# Designing a nanobody against an EexN family lipoprotein

The target is an EexN family lipoprotein from Pectobacterium.

Target sequence: MKLIPILLLTLSLPVLAEETKDIDWYKQHDKERRALIEQCKKDQQLRITTECRTAMAVEAEIVALGK

Starting nanobody, numbered sequentially along the chain: QVQLQESGGGLVQPGGSLRLSCIASGRLLSINFEGWFRQVPGKERTFVSGIDRSDGSTYYVNSVKGRFTISRDRAKNTVYLQMNSLKPEDTAVYYCAAISFSQRRVYWGQGTQVTVSS

Predicted starting complex, target first:
Amino acid sequence: MKLIPILLLTLSLPVLAEETKDIDWYKQHDKERRALIEQCKKDQQLRITTECRTAMAVEAEIVALGK
Amino acid sequence: QVQLQESGGGLVQPGGSLRLSCIASGRLLSINFEGWFRQVPGKERTFVSGIDRSDGSTYYVNSVKGRFTISRDRAKNTVYLQMNSLKPEDTAVYYCAAISFSQRRVYWGQGTQVTVSS
Repeated sequence: MKLIPILLLTLSLPVLAEETKDIDWYKQHDKERRALIEQCKKDQQLRITTECRTAMAVEAEIVALGK
Repeated sequence: QVQLQESGGGLVQPGGSLRLSCIASGRLLSINFEGWFRQVPGKERTFVSGIDRSDGSTYYVNSVKGRFTISRDRAKNTVYLQMNSLKPEDTAVYYCAAISFSQRRVYWGQGTQVTVSS
């Protein structure tokens, strides 16, 4: 009596984690935050982006609150 | 030494408007950024809006975008915050700030109370 093996094909889809840089991320990444701010100063279209606005808001809080 | 004086706070109904003013005197040469912070009792002071003095770029936290407008009158050394469509969540003491990023230094005004209540 032949046993028929049932092949379970498991498809592991790659989980694409899109990391959105938020307030907490910029608080912990000073070099990246300041580098982005310098780019924002040079590029008017970049300045209106959520990334530039978040980075500048974090920089203002860090300096103003002594963090 | 930099001195900042806020005005324009008050009591307003939800959906109403207020305009805050911040007059600067004794200005230090190194001030790069002027803005508004706010504080709810028992909580930390938080950034609301700011303006870069070098290029005039404006900055807002997400919760006030489209409702608040910051502007600056260079001749009067005055920064304004036009607050429209006010919500109870906007109730706080609002502080004007003058910031030097290069010196990592801040100067504060005394604060002005904004209360949004029916």

The structures and binding outcomes here are all predictions, with no experimental measurements behind them.

## CDR3 and its neighboring loops

Q: The binder's R104, in CDR3, forms a salt bridge with target E59, rests on V63 and lies near the like-charged R34. What is the predicted binding consequence of R104E?

A: Decline. The starting design remains the incumbent. The glutamate only grazes V63, and the bridge is gone. An acid probably sits poorly beside target E59.

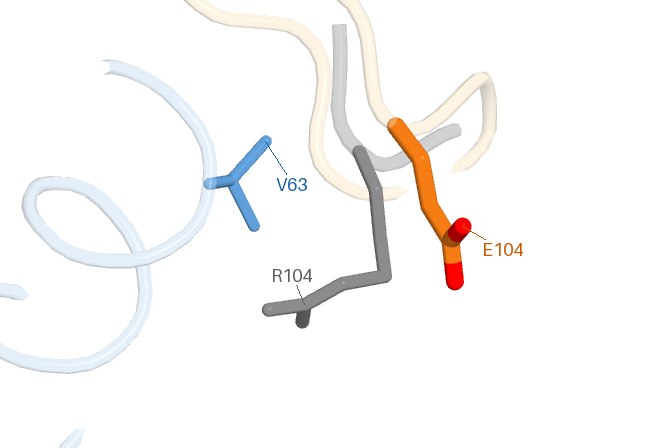
R104E near target V63, with the old binder laid onto the new pose, the old side chain gray, the new one orange and target residues blue. These views use one predicted model apiece and draw its polar contacts as dashes; the description keeps to bonds found in a majority of the models.

Q: Binder D55, in CDR2, pairs with target R47, while binder I99, in CDR3, lies against target A60 and V63. Is D55G with I99V predicted to gain affinity?

A: Yes, greatly, and this design becomes the incumbent. V99 keeps both contacts. G55 hardly reaches target R47, but binder D52 takes over the salt bridge. Glycine may let the loop settle better, though neither mutation is tested alone.

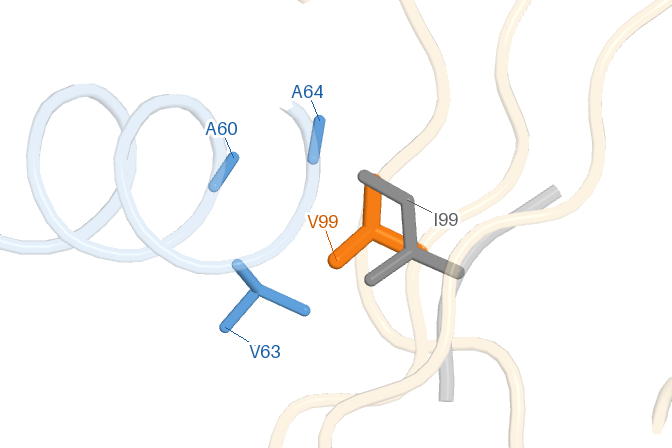
I99V beside target A60, V63 and A64.

Q: Binder G55 skims target R47, and F101, in CDR3, covers target I37, M56, E59 and A60. Is the G55T, F101E variant a weaker or stronger predicted partner?

A: Much weaker, it appears. T55 meets target R47, but the bridge from binder D52 disappears, and E101 touches only target E59. Replacing a broad ring with an acid beside another acid is a plausible cause.

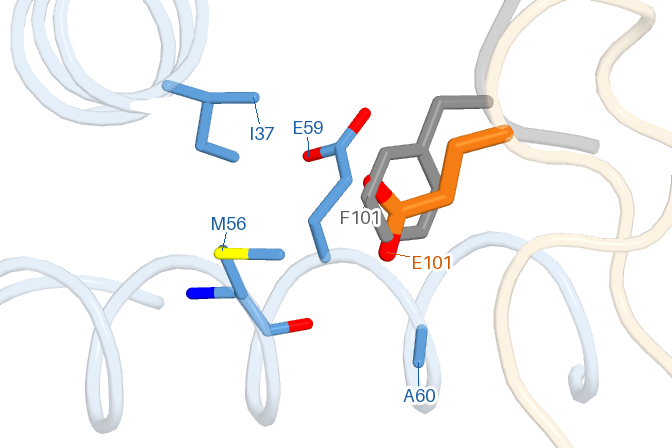
F101E with target I37, M56, E59 and A60.

Q: Binder F33, in CDR1, sits on target M56, A57 and A60. Does predicted binding go down after F33Y?

A: No, it goes up, and Y33 joins the incumbent. The ring touches the same three residues, so the contacts do not explain what the hydroxyl adds.

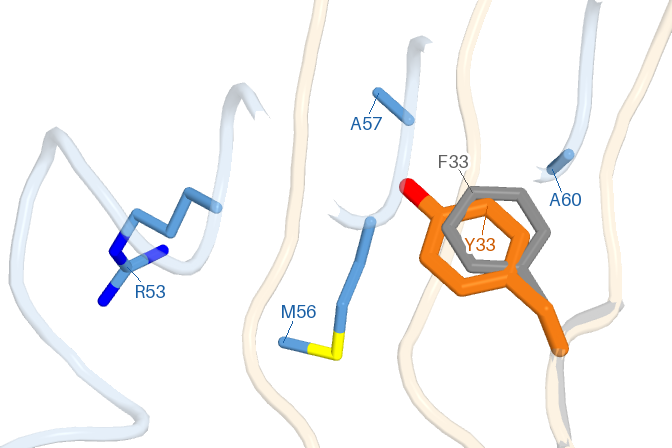
F33Y with target R53, M56, A57 and A60.

Q: Binder Y33 spans that same patch, while R105, in CDR3, brushes target V63. What is the predicted effect of Y33I with R105S?

A: Decline. S105 still brushes V63, but I33 retains only target A60, and CDR2 loses contacts with target M56 and R53. Isoleucine probably cannot cover the surface as a ring does.

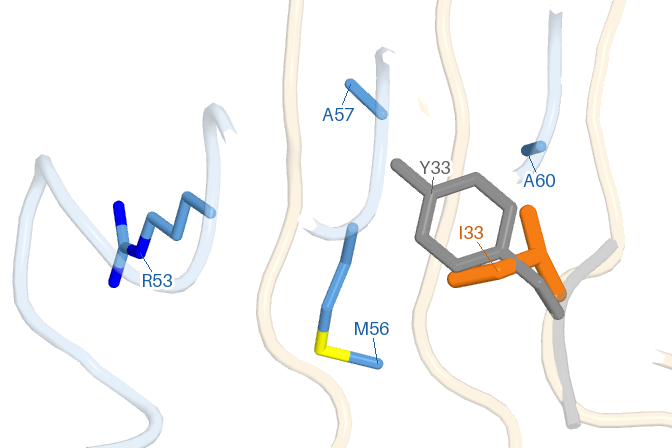
Y33I with target R53, M56, A57 and A60.

Q: Binder R105 has only that glancing contact with target V63. Is R105H a predicted gain-of-affinity mutation?

A: No, predicted affinity is about unchanged, and the incumbent stays. Histidine is just as peripheral, suggesting that this position contributes little.

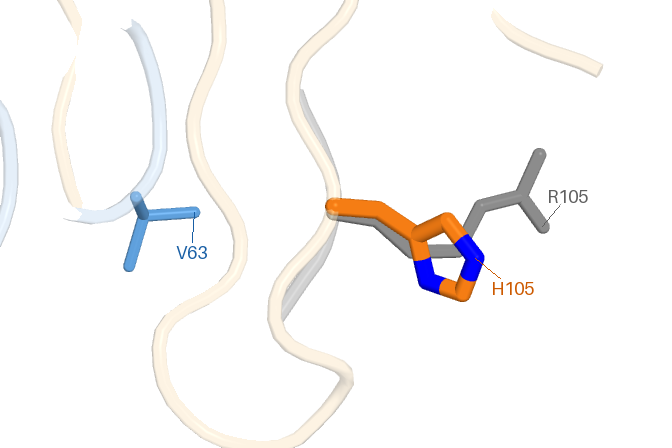
R105H near target V63.

## CDR1, CDR2 and the surface around target R47

Q: Binder N32, in CDR1, just reaches target K41. Binder D52 bridges to target R47 and leans on M56. Does N32L with D52G make a weaker or stronger predicted partner?

A: Apparently neither. L32 settles against K41, while G52 gives up the bridge and most of the M56 contact. Either the changes offset each other or the bridge matters little.

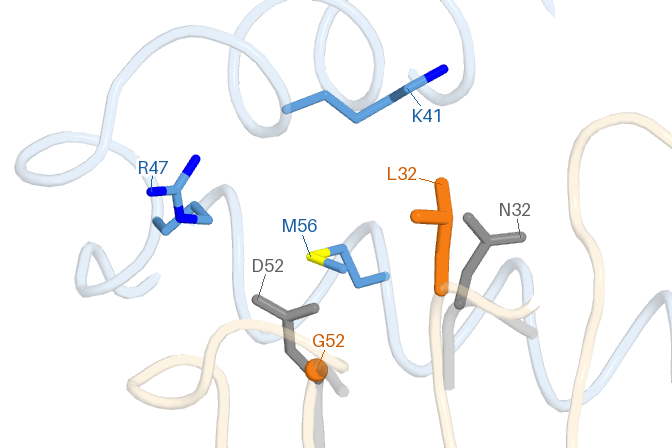
D52G and N32L with target K41, R47 and M56.

Q: Binder Y33 covers target M56, A57 and A60. Binder S57, in CDR2, hydrogen-bonds to the backbone of target R47 and touches R53. Does predicted binding fall with Y33D and S57Q?

A: Yes, sharply. The model finds no convincing way to seat this binder, so no new contacts can be read. A charge on a nonpolar patch is probably costly, and the longer glutamine may add to the trouble.

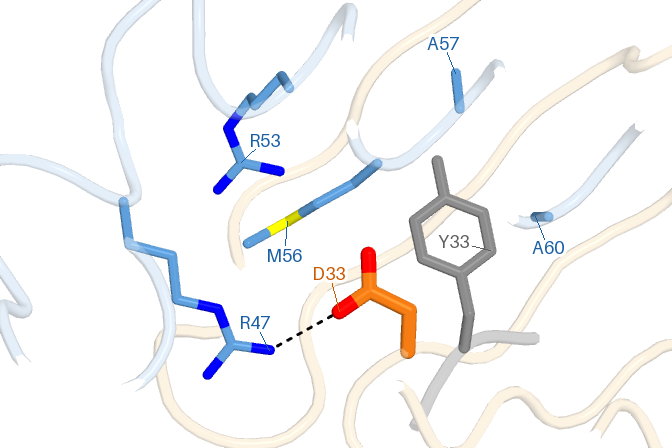
Y33D with target R47, R53, M56, A57 and A60.

Q: Binder D52 pairs with target R47 and touches M56, and its CDR2 neighbor S54 hydrogen-bonds to that arginine. What verdict describes the predicted consequence of D52N with S54A?

A: None. N52 keeps the M56 contact, and A54 bonds to R47 through its backbone. The charge at binder position 52 again looks dispensable, and the incumbent stands.

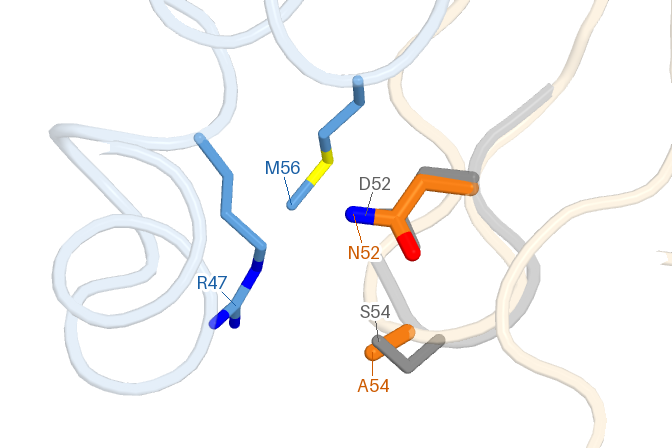
D52N and S54A with target R47 and M56.

Q: Binder S57 contacts target R53 and the backbone of R47, while Y59, also in CDR2, lies across target R53, T54 and A57. Is S57H with Y59Q expected to raise affinity?

A: No, predicted affinity drops greatly. H57 rests on target R47 and I48 without the backbone bond, and Q59 keeps only target A57. Binder D52 and S54 also lose their bonds to R47, suggesting that the pair unsettles the loop.

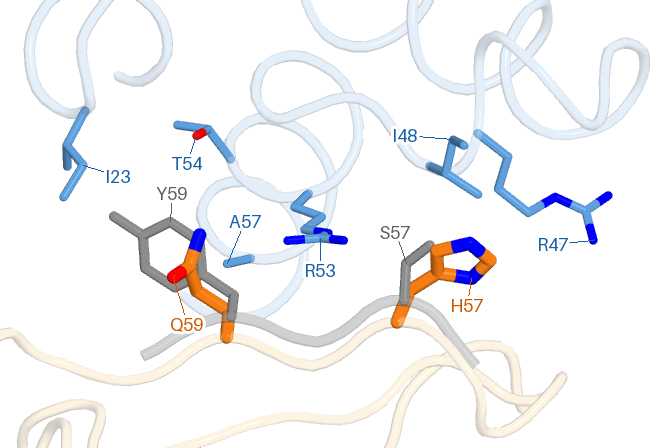
S57H and Y59Q with target I23, R47, I48, R53, T54 and A57.

## Nonpolar and charged contacts across the loops

Q: Binder L28, in CDR1, has no lasting target contact, and V99 touches target A60 and V63. Is the L28T, V99I variant predicted to be weaker or stronger?

A: Neither, it seems. T28 stays clear of the target, and I99 makes the same contacts as valine. This hints that D55G drove the earlier gain, although the surrounding sequence now differs.

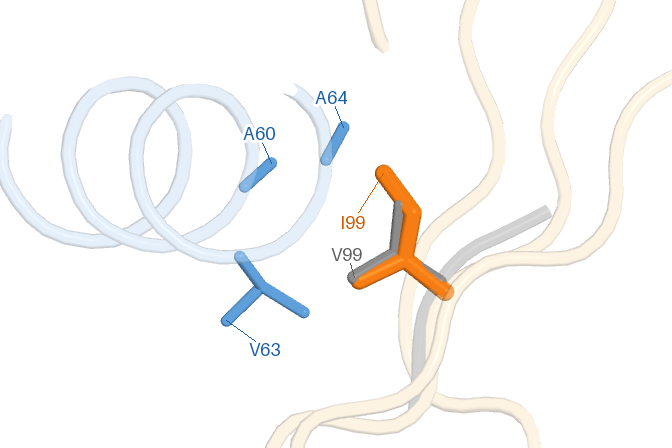
V99I beside target A60, V63 and A64.

Q: Binder S54 hydrogen-bonds to target R47, and F101 covers target I37, M56, E59 and A60. Does modelled binding decrease after S54L and F101L?

A: Yes, by a lot. L101 no longer reaches target I37, and L54 only grazes target R53. Binder D52 switches its bridge from target R47 to R53. Bulk at 54 and the missing ring at 101 could both contribute.

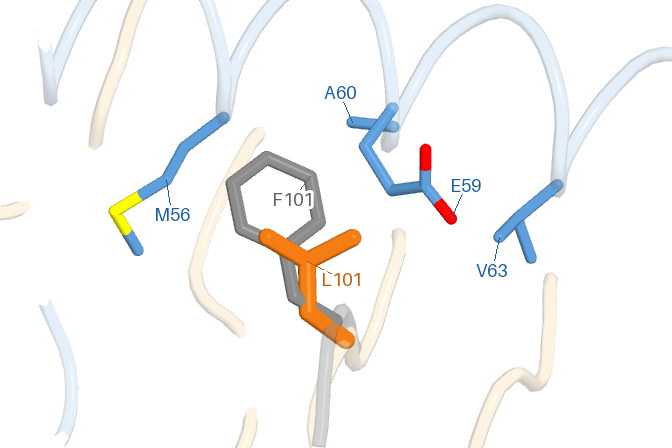
F101L with target M56, E59, A60 and V63, the old binder laid onto the new pose.

Q: Binder Y59 rests on target R53, T54 and A57. What is predicted for binding after Y59R?

A: Decline, and a large one. Arginine retains only target A57, and binder T58 loses its hydrogen bonds to target R53. Repulsion between the two arginines is a likely reason.

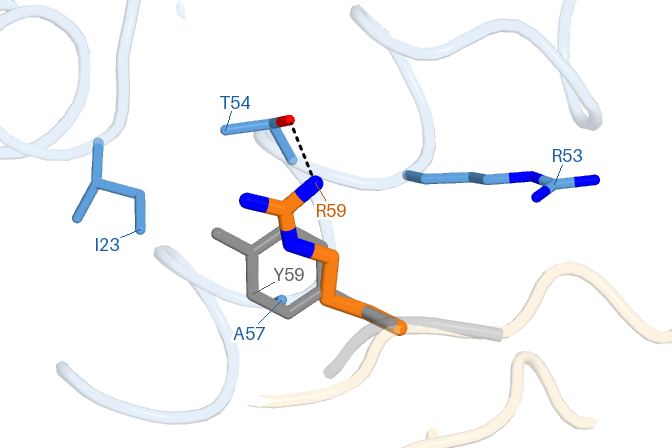
Y59R with target I23, R53, T54 and A57.

Q: Binder N32 is at the fringe of target K41, and G56, in CDR2, makes no stable contact. Is N32D with G56D a predicted gain in affinity?

A: Yes, and both enter the incumbent. D32 forms a salt bridge with K41. D56 nestles against target Q44 and R47, replacing binder D52 as the arginine's charged partner. Each acid meets a positive charge, which probably explains the gain, but their shares are unknown.

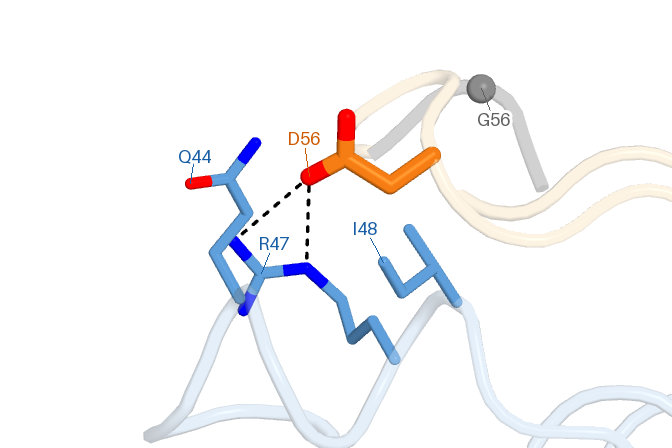
G56D with target Q44, R47 and I48.

Q: In CDR3, binder S100 skims target V63 and V106 touches target A64. Does S100D with V106A give a weaker or stronger modelled partner?

A: Apparently neither, so the incumbent holds. D100 remains marginal, and A106 still reaches A64. This edge seems tolerant.

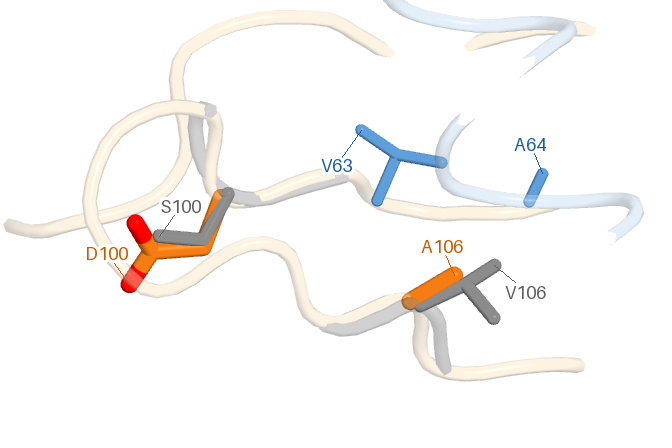
V106A and S100D near target V63 and A64.

## CDR2 and CDR3 along the target helices

Q: Binder T58, in CDR2, hydrogen-bonds to target R53 through both backbone and side chain. F101 covers target I37, M56, E59 and A60. Does predicted binding go down with T58I and F101T?

A: Yes, it does. I58 loses both bonds. T101 gains a hydrogen bond to target K41 but keeps only E59 of its former partners. The new bond apparently cannot repay the combined losses.

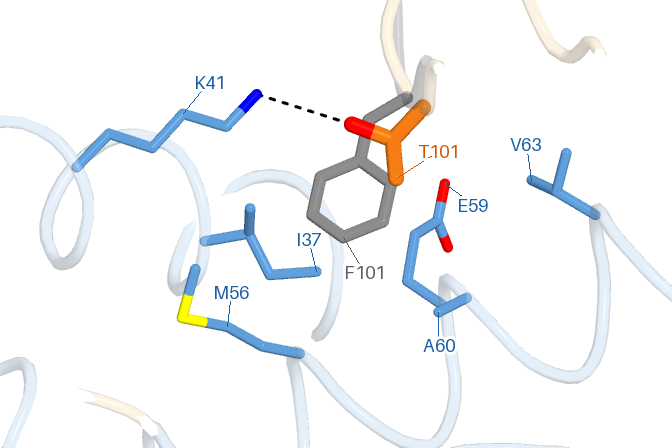
F101T with target I37, K41, M56, E59, A60 and V63.

Q: Binder D56 contacts target Q44 and bridges to R47. Binder Y59 now touches target I23 as well as R53, T54 and A57. What is the predicted effect of D56E with Y59F?

A: None. E56 keeps the bridge and adds hydrogen bonds to target Q44 and R53, while F59 preserves all four contacts. Acid length and the ring's hydroxyl seem to matter little, and the incumbent stays.

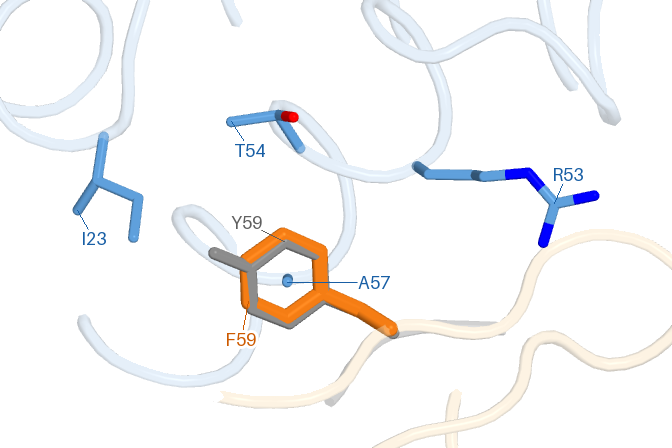
Y59F with target I23, R53, T54 and A57.

Q: Binder S57 bonds to the backbone of target R47, and Y59 spans target I23, R53, T54 and A57. Is S57R with Y59H expected to improve affinity?

A: No, it lowers predicted affinity. R57 bonds to the backbone at target C40 and R47 and also touches R53 and M56, while H59 loses target I23 and R53. A positive charge between two target arginines may outweigh the extra contacts.

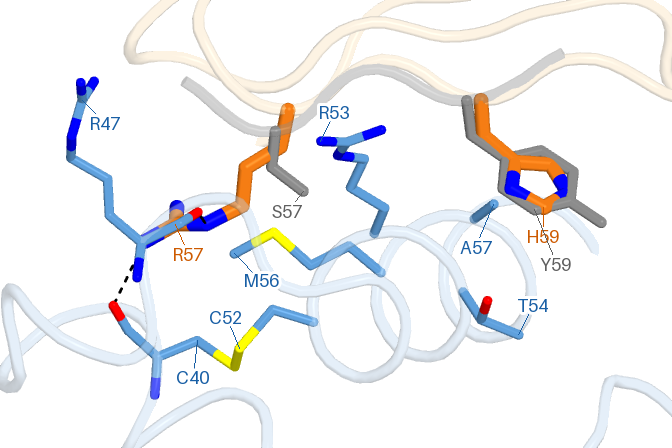
S57R and Y59H with target C40, R47, C52, R53, T54, M56 and A57.

Q: Binder Y59 lies on target I23, R53, T54 and A57, and F101 on target I37, M56, E59 and A60. Is the Y59N, F101Y variant a weaker or stronger predicted partner?

A: Neither, apparently, and the incumbent remains. N59 touches target A57 and bonds to the backbone of R53. Y101 keeps its four partners, reaches target K41 and bonds to the backbone of M56. These additions may offset the lost ring at 59, or asparagine may simply be adequate there.

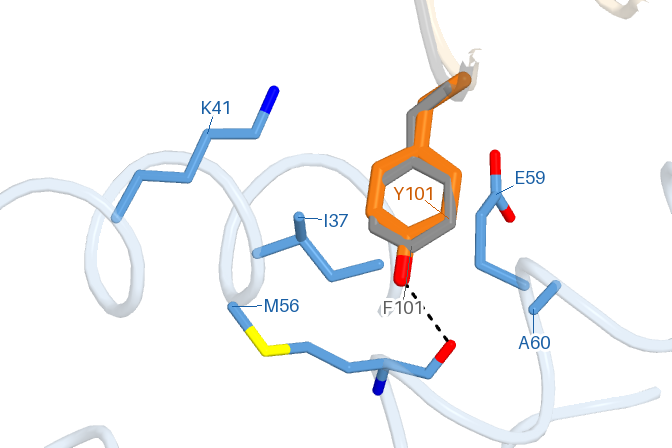
F101Y with target I37, K41, M56, E59 and A60.

## What the target wants

The best design carries N32D, F33Y, D55G, G56D and I99V. It is predicted to bind far better than the start, with a confidently modelled interface.

Final sequence: QVQLQESGGGLVQPGGSLRLSCIASGRLLSIDYEGWFRQVPGKERTFVSGIDRSGDSTYYVNSVKGRFTISRDRAKNTVYLQMNSLKPEDTAVYYCAAVSFSQRRVYWGQGTQVTVSS

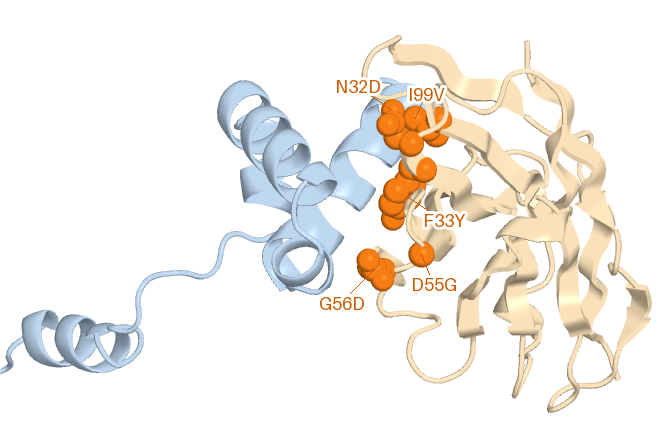
The final complex, with the target pale blue, the binder pale orange and side chains that differ from the start as orange spheres.

The predictions favor aromatic rings at binder positions 33 and 101, covering the helical surface around target M56 and A60. Tyrosine does best at 33, and every design lacking a ring at either position fares worse, though each also carries a second mutation. Valine or isoleucine suits binder position 99. Framework residues F37, R45, F47 and W108 extend the interface over target A57, E61, A64 and L65, but are never varied.

Around this core, the predictions favor complementary charges: acids at binder positions 32 and 56 facing target K41 and R47, and the binder's R104 facing target E59. In CDR2, they favor small residues at 54 and 57, glycine at 55, and T58 bonding to target R53. Binder position 59 accepts tyrosine or phenylalanine, or asparagine when paired with Y101.

The clearest mutations to avoid are Y59R and R104E, which each put like charges together and lower predicted binding on their own. Paired mutations also caution against acids at binder positions 33 and 101 and bulk at 54 and 57.